The chemical problem at this site is one of charge and fit. The target, a DUF2141 domain-containing protein from Hyphomicrobiales, offers a cluster of arginines beside a loop of small and polar residues. A binder has to answer several positive charges without losing its fit against the uncharged loop. The binder here is a nanobody, changed step by step. Every structure and every outcome below comes from a structure prediction model; no assay has tested any of them.

Target sequence: MLRTSIALAALLASVVPSAAADLSITVEGLRNRTGSLSVCLFRDSAEFPDCGASKSAIRRTVPASAAGQPIRFRDLAPGAYAVTVLHDENSDGKLDTNLLGIPKEGVGITNNRLPRFSAPTFGDARIEMPAGRRQTVTLVYW

Starting nanobody: EVQLVESGGGLVQAGGSLRLSCVASGIIISDEQMAWYRQPPGNERDWVATIVDDRTFYADSVKGRFTVSRDNAKNTLYLQMNSLEPEDTATYYCWDDERQIWGQGTLVTVSS

Predicted complex (target, then binder):
């Protein structure tokens, strides 16, 4: 009785090593290095992909001239995340769109499965941490 | 309280080499994403190189000529600059990406 209980407790303790990890995003496919990159990390699927309205998304803005370096989000708990990237070429902080509501600026998501004719879903961009801790996002321009 | 202090700048002829140092205090740089930037006279700061964990990244203009490294025991970031060209003339700054902190800068002048 006592020996079996001790063995069970030891097995439960061995699950702890699934700790937080850093997410590293490398952005590729910029058509120019003018302006800035706005990177938005979502955990709440209901808020995705609207970075501006999100209360819980973590935001990073870097100069587009520095796009070759990774953009890092530290200490992410294990679980599902999604990332959006916007190339704001005029640095106005807004998503410019054409007459059909299609973004005029470079846009990307994790997994590089940006839908052609609809807004992306959290599932399109979903990655699992810590396994997905290194991501390359390729921008699309329309 | 957190400080980044660059040194090693100076005047060098084209084709020459310099090694810049950035000594950090008040932080431990071993887990940080650290970078070098440079500001040419009359221009904005440009990204040069980044080190994070065991990975290094370089701007196209310096790739193959510059090497970023660090010595965690000395809490020091380095930039080895080889095959220097006059367009490398700038004030070079150390940057801690997470804390968003700049050093004071060290001037590098490359003469023809």
């Amino acid at each position: 009785m006592l020996r079996t209980s001790i063995a069970l407790a030891a097995l439960l303790a061995s699950v702890v090593p699934s700790a937080a990890a850093d997410l590293s995003i490398t952005v590729e496919g910029l058509r120019n290095r003018t302006g800035s990159l706005s990177v938005c990390l979502f955990r709440d699927s209901a808020e995705f992909p609207d970075c501006g309205a999100s209360k819980s998304a973590i935001r990073r803005t870097v100069p587009a001239s520095a796009a070759g370096q990774p953009i890092r989000f530290r200490d992410l708990a294990p679980g599902a995340y999604a990332v959006t990237v916007l190339h704001d070429e005029n640095s106005d902080g807004k998503l410019d769109t054409n007459l059909l509501g299609i973004p005029k600026e470079g846009v990307g998501i994790t997994n590089n499965r940006l839908p052609r004719f609809s807004a992306p879903t959290f599932g399109d961009a979903r990655i699992e941490m810590p396994a997905g801790r290194r991501q390359t996002v390729t921008l699309v321009y329309w | 309280e957190v400080q980044l202090v660059e040194s090693g700048g100076g005047l060098v002829q084209a084709g020459g080499s310099l090694r810049l140092s950035c000594v950090a205090s008040g932080i431990i740089i071993s887990d940080e994403q650290m970078a070098w930037y440079r500001q040419p006279p009359g221009n904005e700061r440009d990204w040069v190189a980044t080190i994070v964990d065991d990975r290094t990244f370089y701007a196209d203009s310096v790739k193959g000529r510059f090497t970023v490294s660090r010595d965690n025991a000395k809490n020091t970031l380095y930039l080895q600059m080889n095959s220097l060209e006059p367009e490398d003339t700038a004030t070079y700054y150390c940057w801690d990406d997470e804390r968003q902190i700049w050093g004071q800068g060290t001037l590098v002048t490359v003469s023809s």

Numbering is sequential along each chain, not an antibody scheme. On the target, R60, R72, R74 and R134 supply the charge, while S65, A66, G68, Q69 and P70 form the loop surface. In the starting nanobody, W47 rests against A66, G68 and Q69 and hydrogen-bonds to Q69, as does Y37. The CDRs cover the rest. This design is the first reference.

## Variant 1: V52D + R55D + F57T + E98D

In the reference, V52 lies against the target's R72 and F57 against P70. R55 sits close to R134, positive facing positive, and E98 forms a salt bridge with R74. The variant places acids at 52 and 55, shortens the acid at 98 and replaces the aromatic ring at 57 with a small polar side chain.

Computed binding goes down by a large margin, and the reference stays. The model finds no reliable placement for the variant, so its new contacts cannot be read. One possible reason is the loss of two hydrophobic side chains at once, though the four changes cannot be separated.

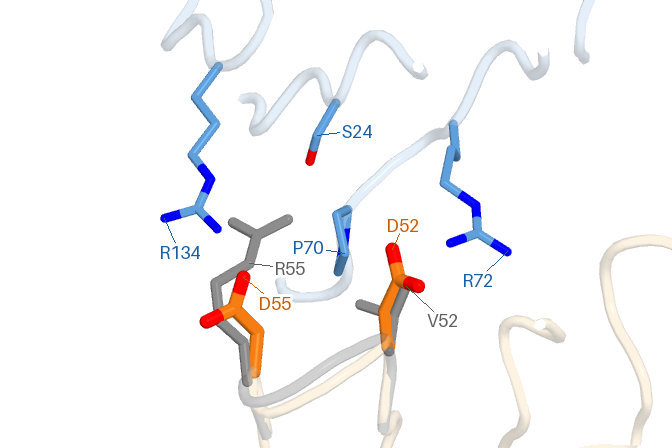
V52D and R55D laid onto the earlier design's pose, near target residues S24, P70, R72 and R134, with the old side chains gray, the new ones orange and the target blue. These views use one predicted model apiece and draw its polar contacts as dashes; the text counts only contacts that most of the models share.

## Variant 2: Q33E

Q33, in CDR1, uses its side chain to hydrogen-bond with the backbone of the target's P70. The change swaps a neutral amide for a negatively charged acid of nearly the same size.

This single change is predicted to impair binding severely, and the reference is kept. No dependable pose emerges. Since size hardly differs, the added charge is the likely problem: P70's backbone offers no positive charge to pair with it, even with arginines nearby.

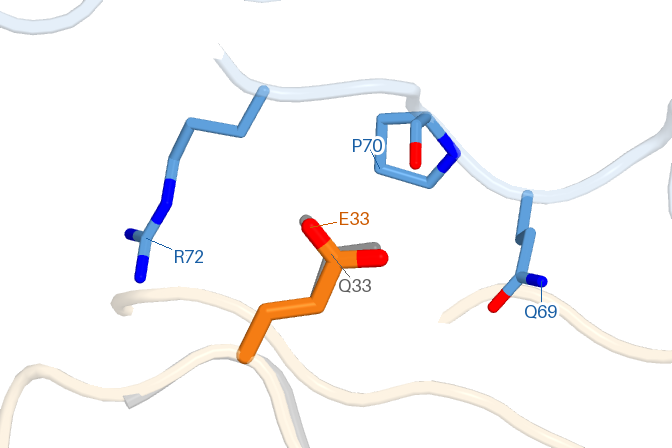
Q33E laid onto the earlier design's pose, with target residues Q69, P70 and R72.

## Variant 3: D31L + T50P + R55E + D97E

D31 hydrogen-bonds to R72 through its own backbone. T50 hydrogen-bonds to Q69 and rests against it, R55 faces R134, and D97 has no steady partner. The variant makes 31 hydrophobic, puts proline at 50, reverses the charge at 55 and lengthens the acid at 97.

The modelled interaction gets much weaker, so the reference does not move. The pose is too uncertain to assign contacts. Proline lacks threonine's hydroxyl and cannot replace its hydrogen bond to Q69, which may contribute, but the variant does not isolate any one change.

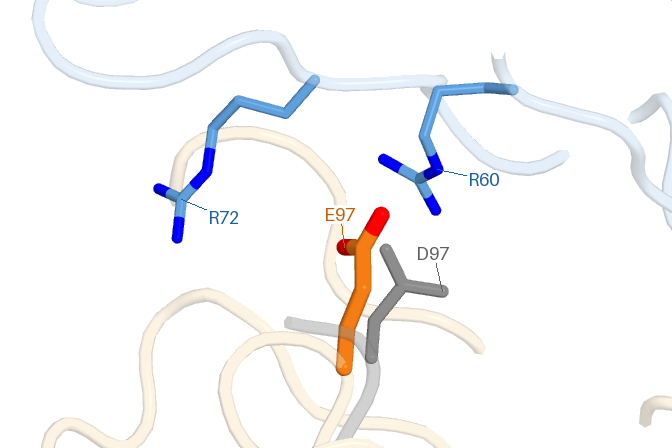
D97E laid onto the earlier design's pose, with target residues R60 and R72.

## Variant 4: T50Y

Here T50 changes alone. The small threonine, in contact with Q69, gives way to a large aromatic side chain that still carries a hydroxyl.

Again the predicted loss is large, and the reference stands. The model cannot settle the variant on the site. Because tyrosine keeps a hydroxyl, its bulk is the more likely cause.

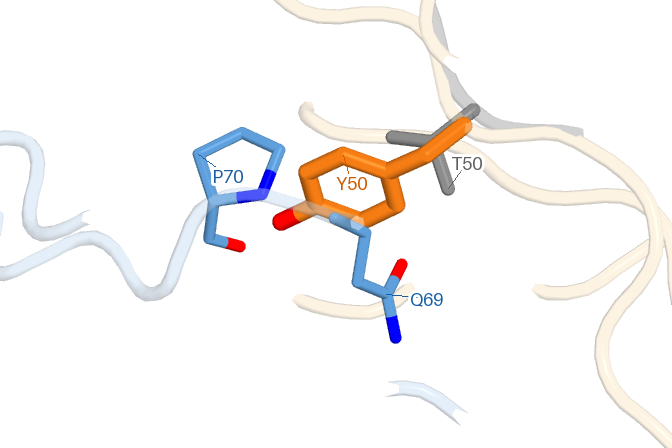
T50Y laid onto the earlier design's pose, with target residues Q69 and P70.

## Variant 5: E32L + R55E + E98D

E32 sits at the edge of contact with R72 and R74. R55 still faces R134, and E98 holds R74. The variant removes the charge at 32, turns 55 from positive to negative and shortens the acid at 98.

The variant is predicted to improve binding, and it becomes the new reference. E55 now forms a salt bridge with R134. D98 bridges both R72 and R74 while resting against R74, and L32 stays only marginally in contact. V52 loses its contact with R72. Replacing repulsion with attraction at 55 is a plausible source of the gain, but the three changes arrive together.

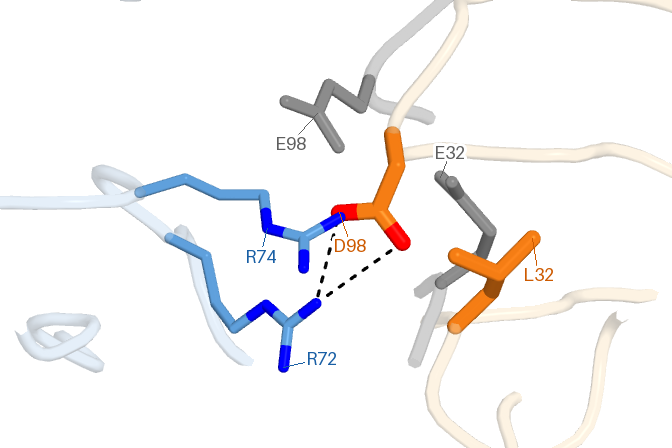
E98D and E32L, with target residues R72 and R74.

## Variant 6: I28T + D31E + D53L

In the new reference, D31 only grazes R72, while I28 and D53 have no steady target contact. The variant makes 28 polar, lengthens the acid at 31 and replaces the acid at 53 with a hydrophobic side chain.

Computed binding is essentially unchanged, and the variant is not carried forward. E31 lightly reaches R72 and R74, T28 and L53 remain without steady partners, and V52 regains its contact with R72. The flat result fits changes at positions that carry little of the modelled interface at this stage.

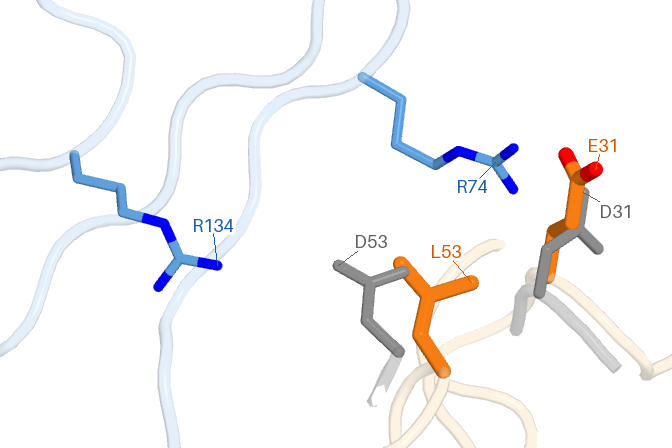
D31E and D53L, with target residues R74 and R134.

## Variant 7: D31N + L32I + D53L + D98S

D98 bridges R72 and R74. D31 and L32 touch that arginine pair only lightly, and D53 has no steady contact. The variant removes three acidic side chains and exchanges one hydrophobic residue for another at 32.

The variant is predicted to impair binding badly, leaving the reference in place. No trustworthy pose is available to show what replaces the old contacts. Serine has no charge with which to keep the salt bridges at 98, a likely contributor in a set of changes that cannot be untangled.

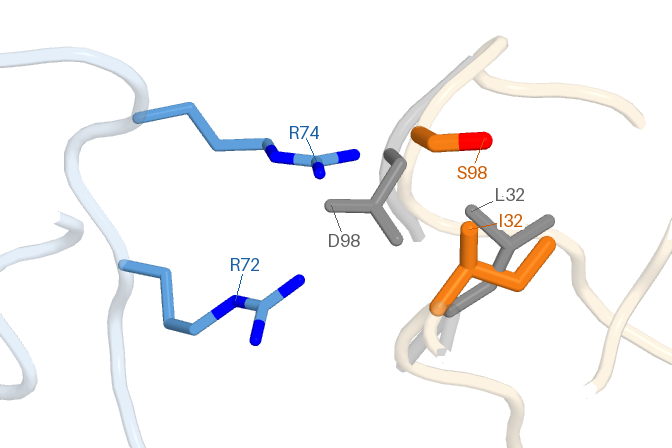
D98S and L32I laid onto the earlier design's pose, with target residues R72 and R74.

## Variant 8: D31Q + L32Q + D98E

The same three neighbors of R72 and R74 change differently here: 31 becomes a neutral amide, 32 becomes polar, and 98 keeps its negative charge on a longer side chain.

The modelled interaction gets weaker, though without the collapse seen in the previous variant, and the reference holds. E98 keeps its contact and salt bridge with R74 but loses the bridge to R72. Q31 lies at the margin of R74, and Q32 has no steady contact. Less negative charge beside the arginines may explain the drop, but the share of each change is unknown.

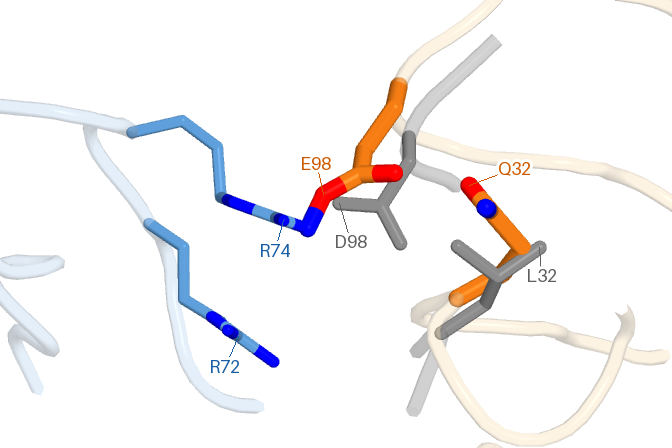
D98E and L32Q, with target residues R72 and R74.

## Variant 9: D31E

This variant tests position 31 alone. D31 grazes R72, and the change adds length while preserving charge.

Predicted binding stays about level, so the reference is retained. E31 now grazes R74 instead, and D98 loses its salt bridge with R72. The contacts do not explain why that loss carries no visible penalty.

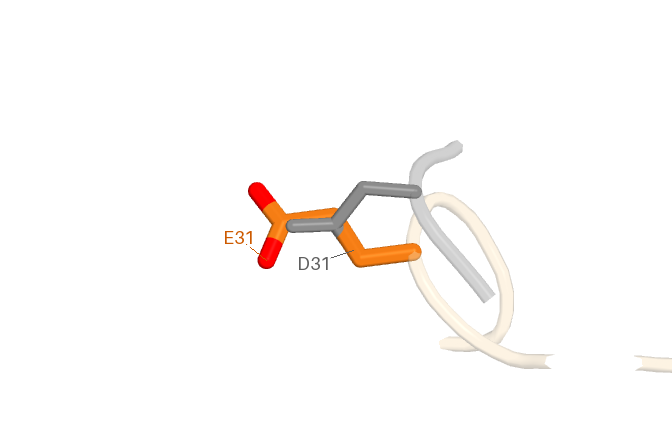
D31E, with no target residue close enough to be drawn.

## Variant 10: A35Q + D97E + D98A

In the reference, D97 forms a salt bridge with R60, D98 bridges R72 and R74, and A35 lies at the fringe of Q69. The variant enlarges 35, lengthens the acid at 97 and strips 98 down to a methyl group.

Computed binding goes down sharply, and the reference remains. The interface cannot be modelled with confidence. Alanine cannot form the salt bridges made by D98, which probably hurts, although the other two changes may hurt as well.

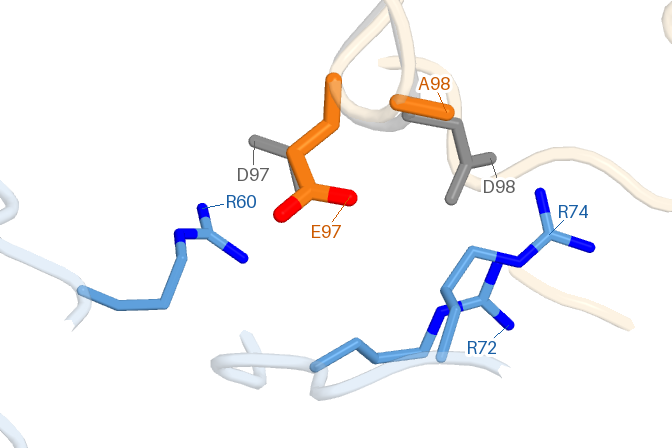
D98A and D97E laid onto the earlier design's pose, with target residues R60, R72 and R74.

## Variant 11: I28T + D31E + L32E + M34I

I28 and M34 have no steady contact with the target, and D31 and L32 touch the arginines only lightly. The variant makes 28 polar, lengthens the acid at 31, returns an acid to 32 and exchanges one hydrophobic residue for another at 34.

The modelled interaction gets stronger, and all four changes pass into the new reference. E32 forms a salt bridge with R74, while E31 hydrogen-bonds to R72 through its backbone. T28 and I34 stay without steady contacts. A negative charge at 32 that finds R74 is a reasonable explanation, but the variant does not separate it from the rest.

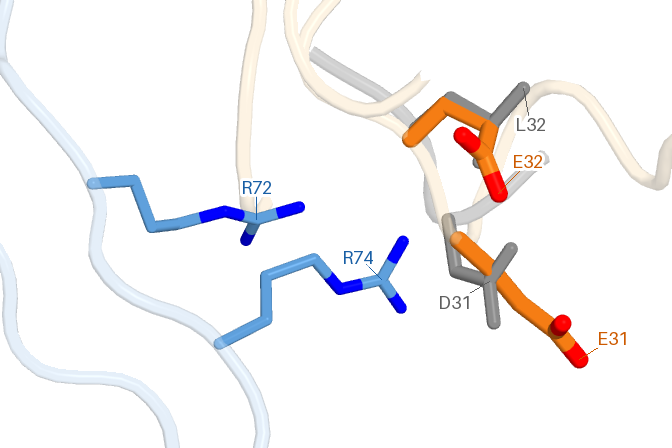
D31E and L32E, with target residues R72 and R74.

## Variant 12: D53H + E55Q + D98Q

D53 lies at the edge of R72, R133 and R134. E55 bridges R134, and D98 bridges R72 and R74. The variant replaces all three acids, two of them with neutral amides and one with histidine.

A large loss is predicted, and the reference is unchanged. The model offers no pose firm enough to interpret. Removing three negative charges from an arginine-rich surface is a likely cause, with no way to rank the three.

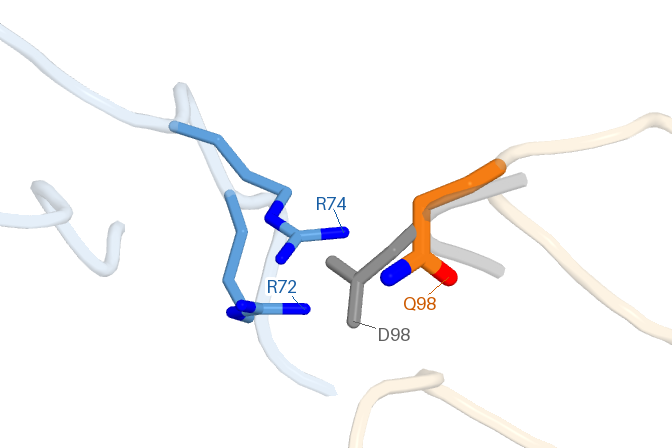
D98Q, with target residues R72 and R74.

## Variant 13: E32D

E32 forms a salt bridge with R74. The single change keeps the charge and shortens the side chain.

It is predicted to improve binding, and D32 enters the reference. The salt bridge with R74 persists, so the listed contacts do not account for the gain. The shorter acid may simply fit better.

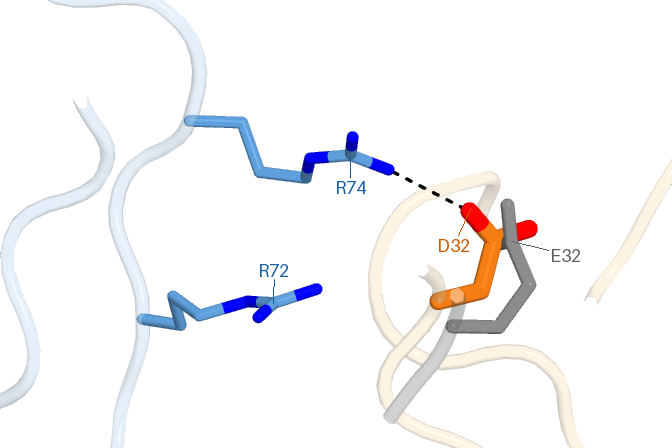
E32D, with target residues R72 and R74.

## Variant 14: E55D + D98P + Q100F

E55 bridges R134, D98 bridges R72 and R74, and Q100 reaches the fringe of R60. The variant shortens the acid at 55, puts proline at 98 and places a large aromatic ring at 100.

Binding is predicted to suffer heavily, and the reference is kept. The variant's position on the target is unresolved. Proline has no charge to hold the two arginines, a probable weakness, but the effects of D55 and F100 remain unseparated from it.

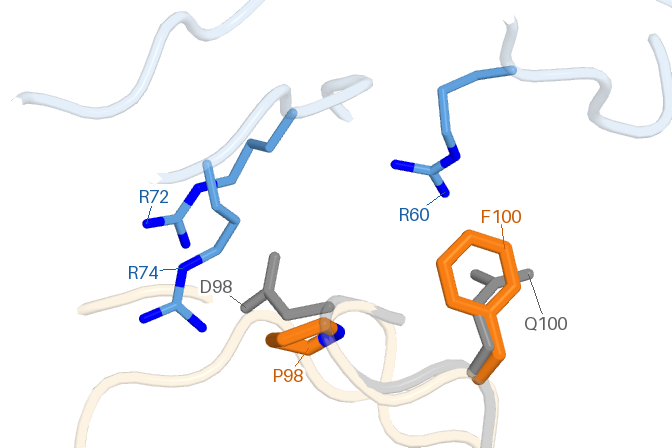
D98P and Q100F, with target residues R60, R72 and R74.

## Variant 15: V52E

V52 makes light contact with P70 and R72. The change replaces this hydrophobic side chain with a longer, negatively charged one.

Computed binding falls steeply, and the reference stays, even though E52 gains a salt bridge with R72 and a hydrogen bond to the target's S24. Elsewhere, E31 loses its backbone hydrogen bond to R72, D32 its salt bridge with R74, and F57 its contact with Q69. The new charged contact apparently does not repay these losses.

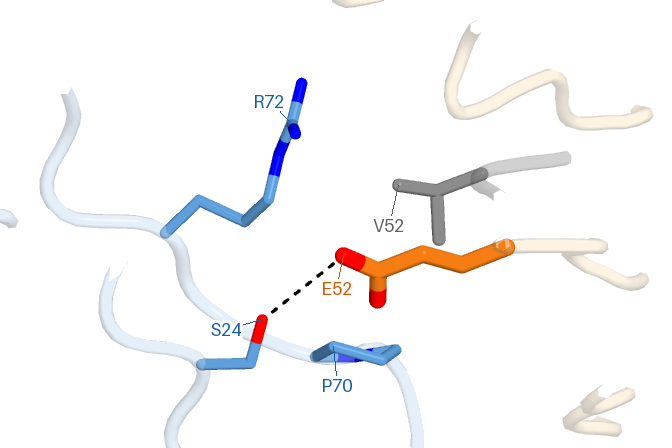
V52E, with target residues S24, P70 and R72.

## Variant 16: D98E

D98 bridges R72 and R74 and rests against R74. The change lengthens this acid and touches nothing else.

The modelled interaction gets weaker, and D98 remains in the reference. E98 keeps both salt bridges and its contact with R74, and V52 gains contact with R72, but E31 loses its backbone hydrogen bond to R72. The extra length at 98 may disturb the neighboring fit.

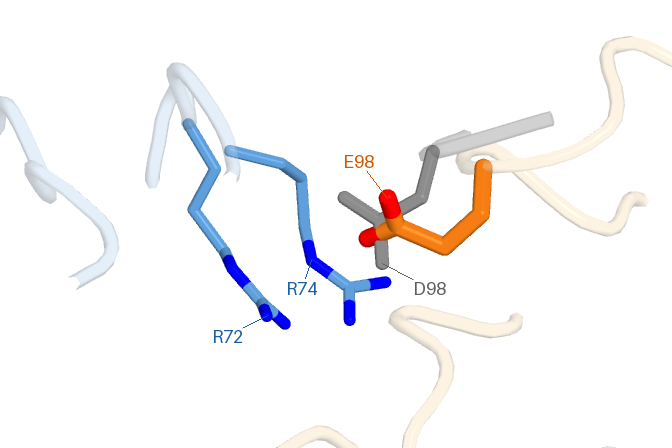
D98E, with target residues R72 and R74.

## Variant 17: V52Q

Position 52 changes once more, from valine in light contact with P70 and R72 to a longer, polar but uncharged side chain.

The variant is predicted to impair binding greatly, and the reference is retained. It yields no pose that can be relied on. With no added charge to blame, the greater size and polarity of glutamine are the likely difficulty.

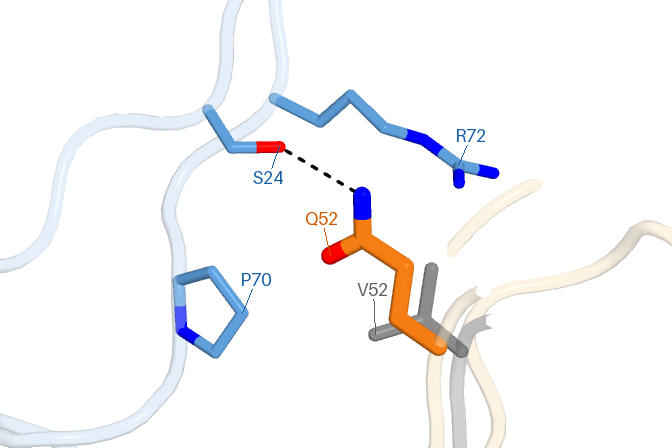
V52Q, with target residues S24, P70 and R72.

## The best design

The overall best is the reference set by E32D. It differs from the start by I28T, D31E, E32D, M34I, R55E and E98D, and its computed binding is far better than the starting design's. Confidence in the modelled interface is moderate.

Final nanobody: EVQLVESGGGLVQAGGSLRLSCVASGITISEDQIAWYRQPPGNERDWVATIVDDETFYADSVKGRFTVSRDNAKNTLYLQMNSLEPEDTATYYCWDDDRQIWGQGTLVTVSS

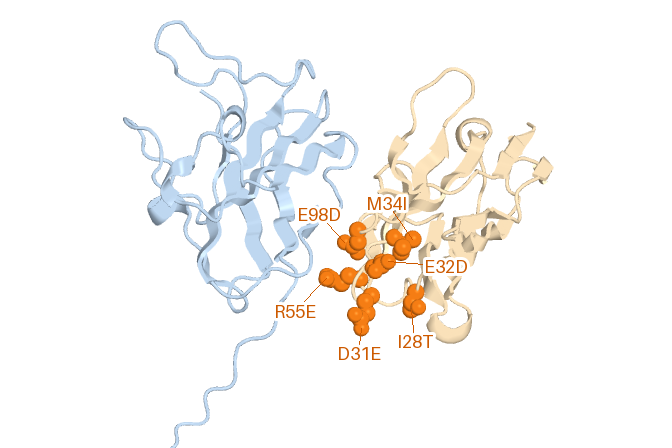
The whole final complex, with the target pale blue, the nanobody pale orange and the side chains that differ from the start shown as orange spheres.

## What this target wants from a binder

The predictions favor negative charges matched to particular arginines. In the final model, D32 meets R74, D53 and E55 meet R134, D97 meets R60, and D98 spans R72 and R74. Length matters as well as charge. Aspartate is predicted to beat glutamate at 32 and at 98, each tested alone. At 31 the two score alike when exchanged alone. At 55, glutamate is present in every improved design, while aspartate appears only in failed combinations, so that preference is less certain.

The predictions also favor leaving the uncharged contacts intact. Position 33 wants a neutral glutamine for P70's backbone, and 50 wants a small threonine beside Q69. Position 52 wants a compact hydrophobic side chain: glutamate and glutamine both fail there alone. F57 rests against Q69 and P70, but its only replacement, threonine, was tested among other changes. Y37 and W47 contact the loop throughout and were never varied.

What to avoid, then, is a positive charge facing R134, extra bulk at 50, and acids placed wherever an arginine is merely nearby. Neutral replacements at 98 appear only in failed combinations, which makes them poor bets rather than proven faults. Positions 28 and 34 have no steady target contact, and their separate effects remain unknown.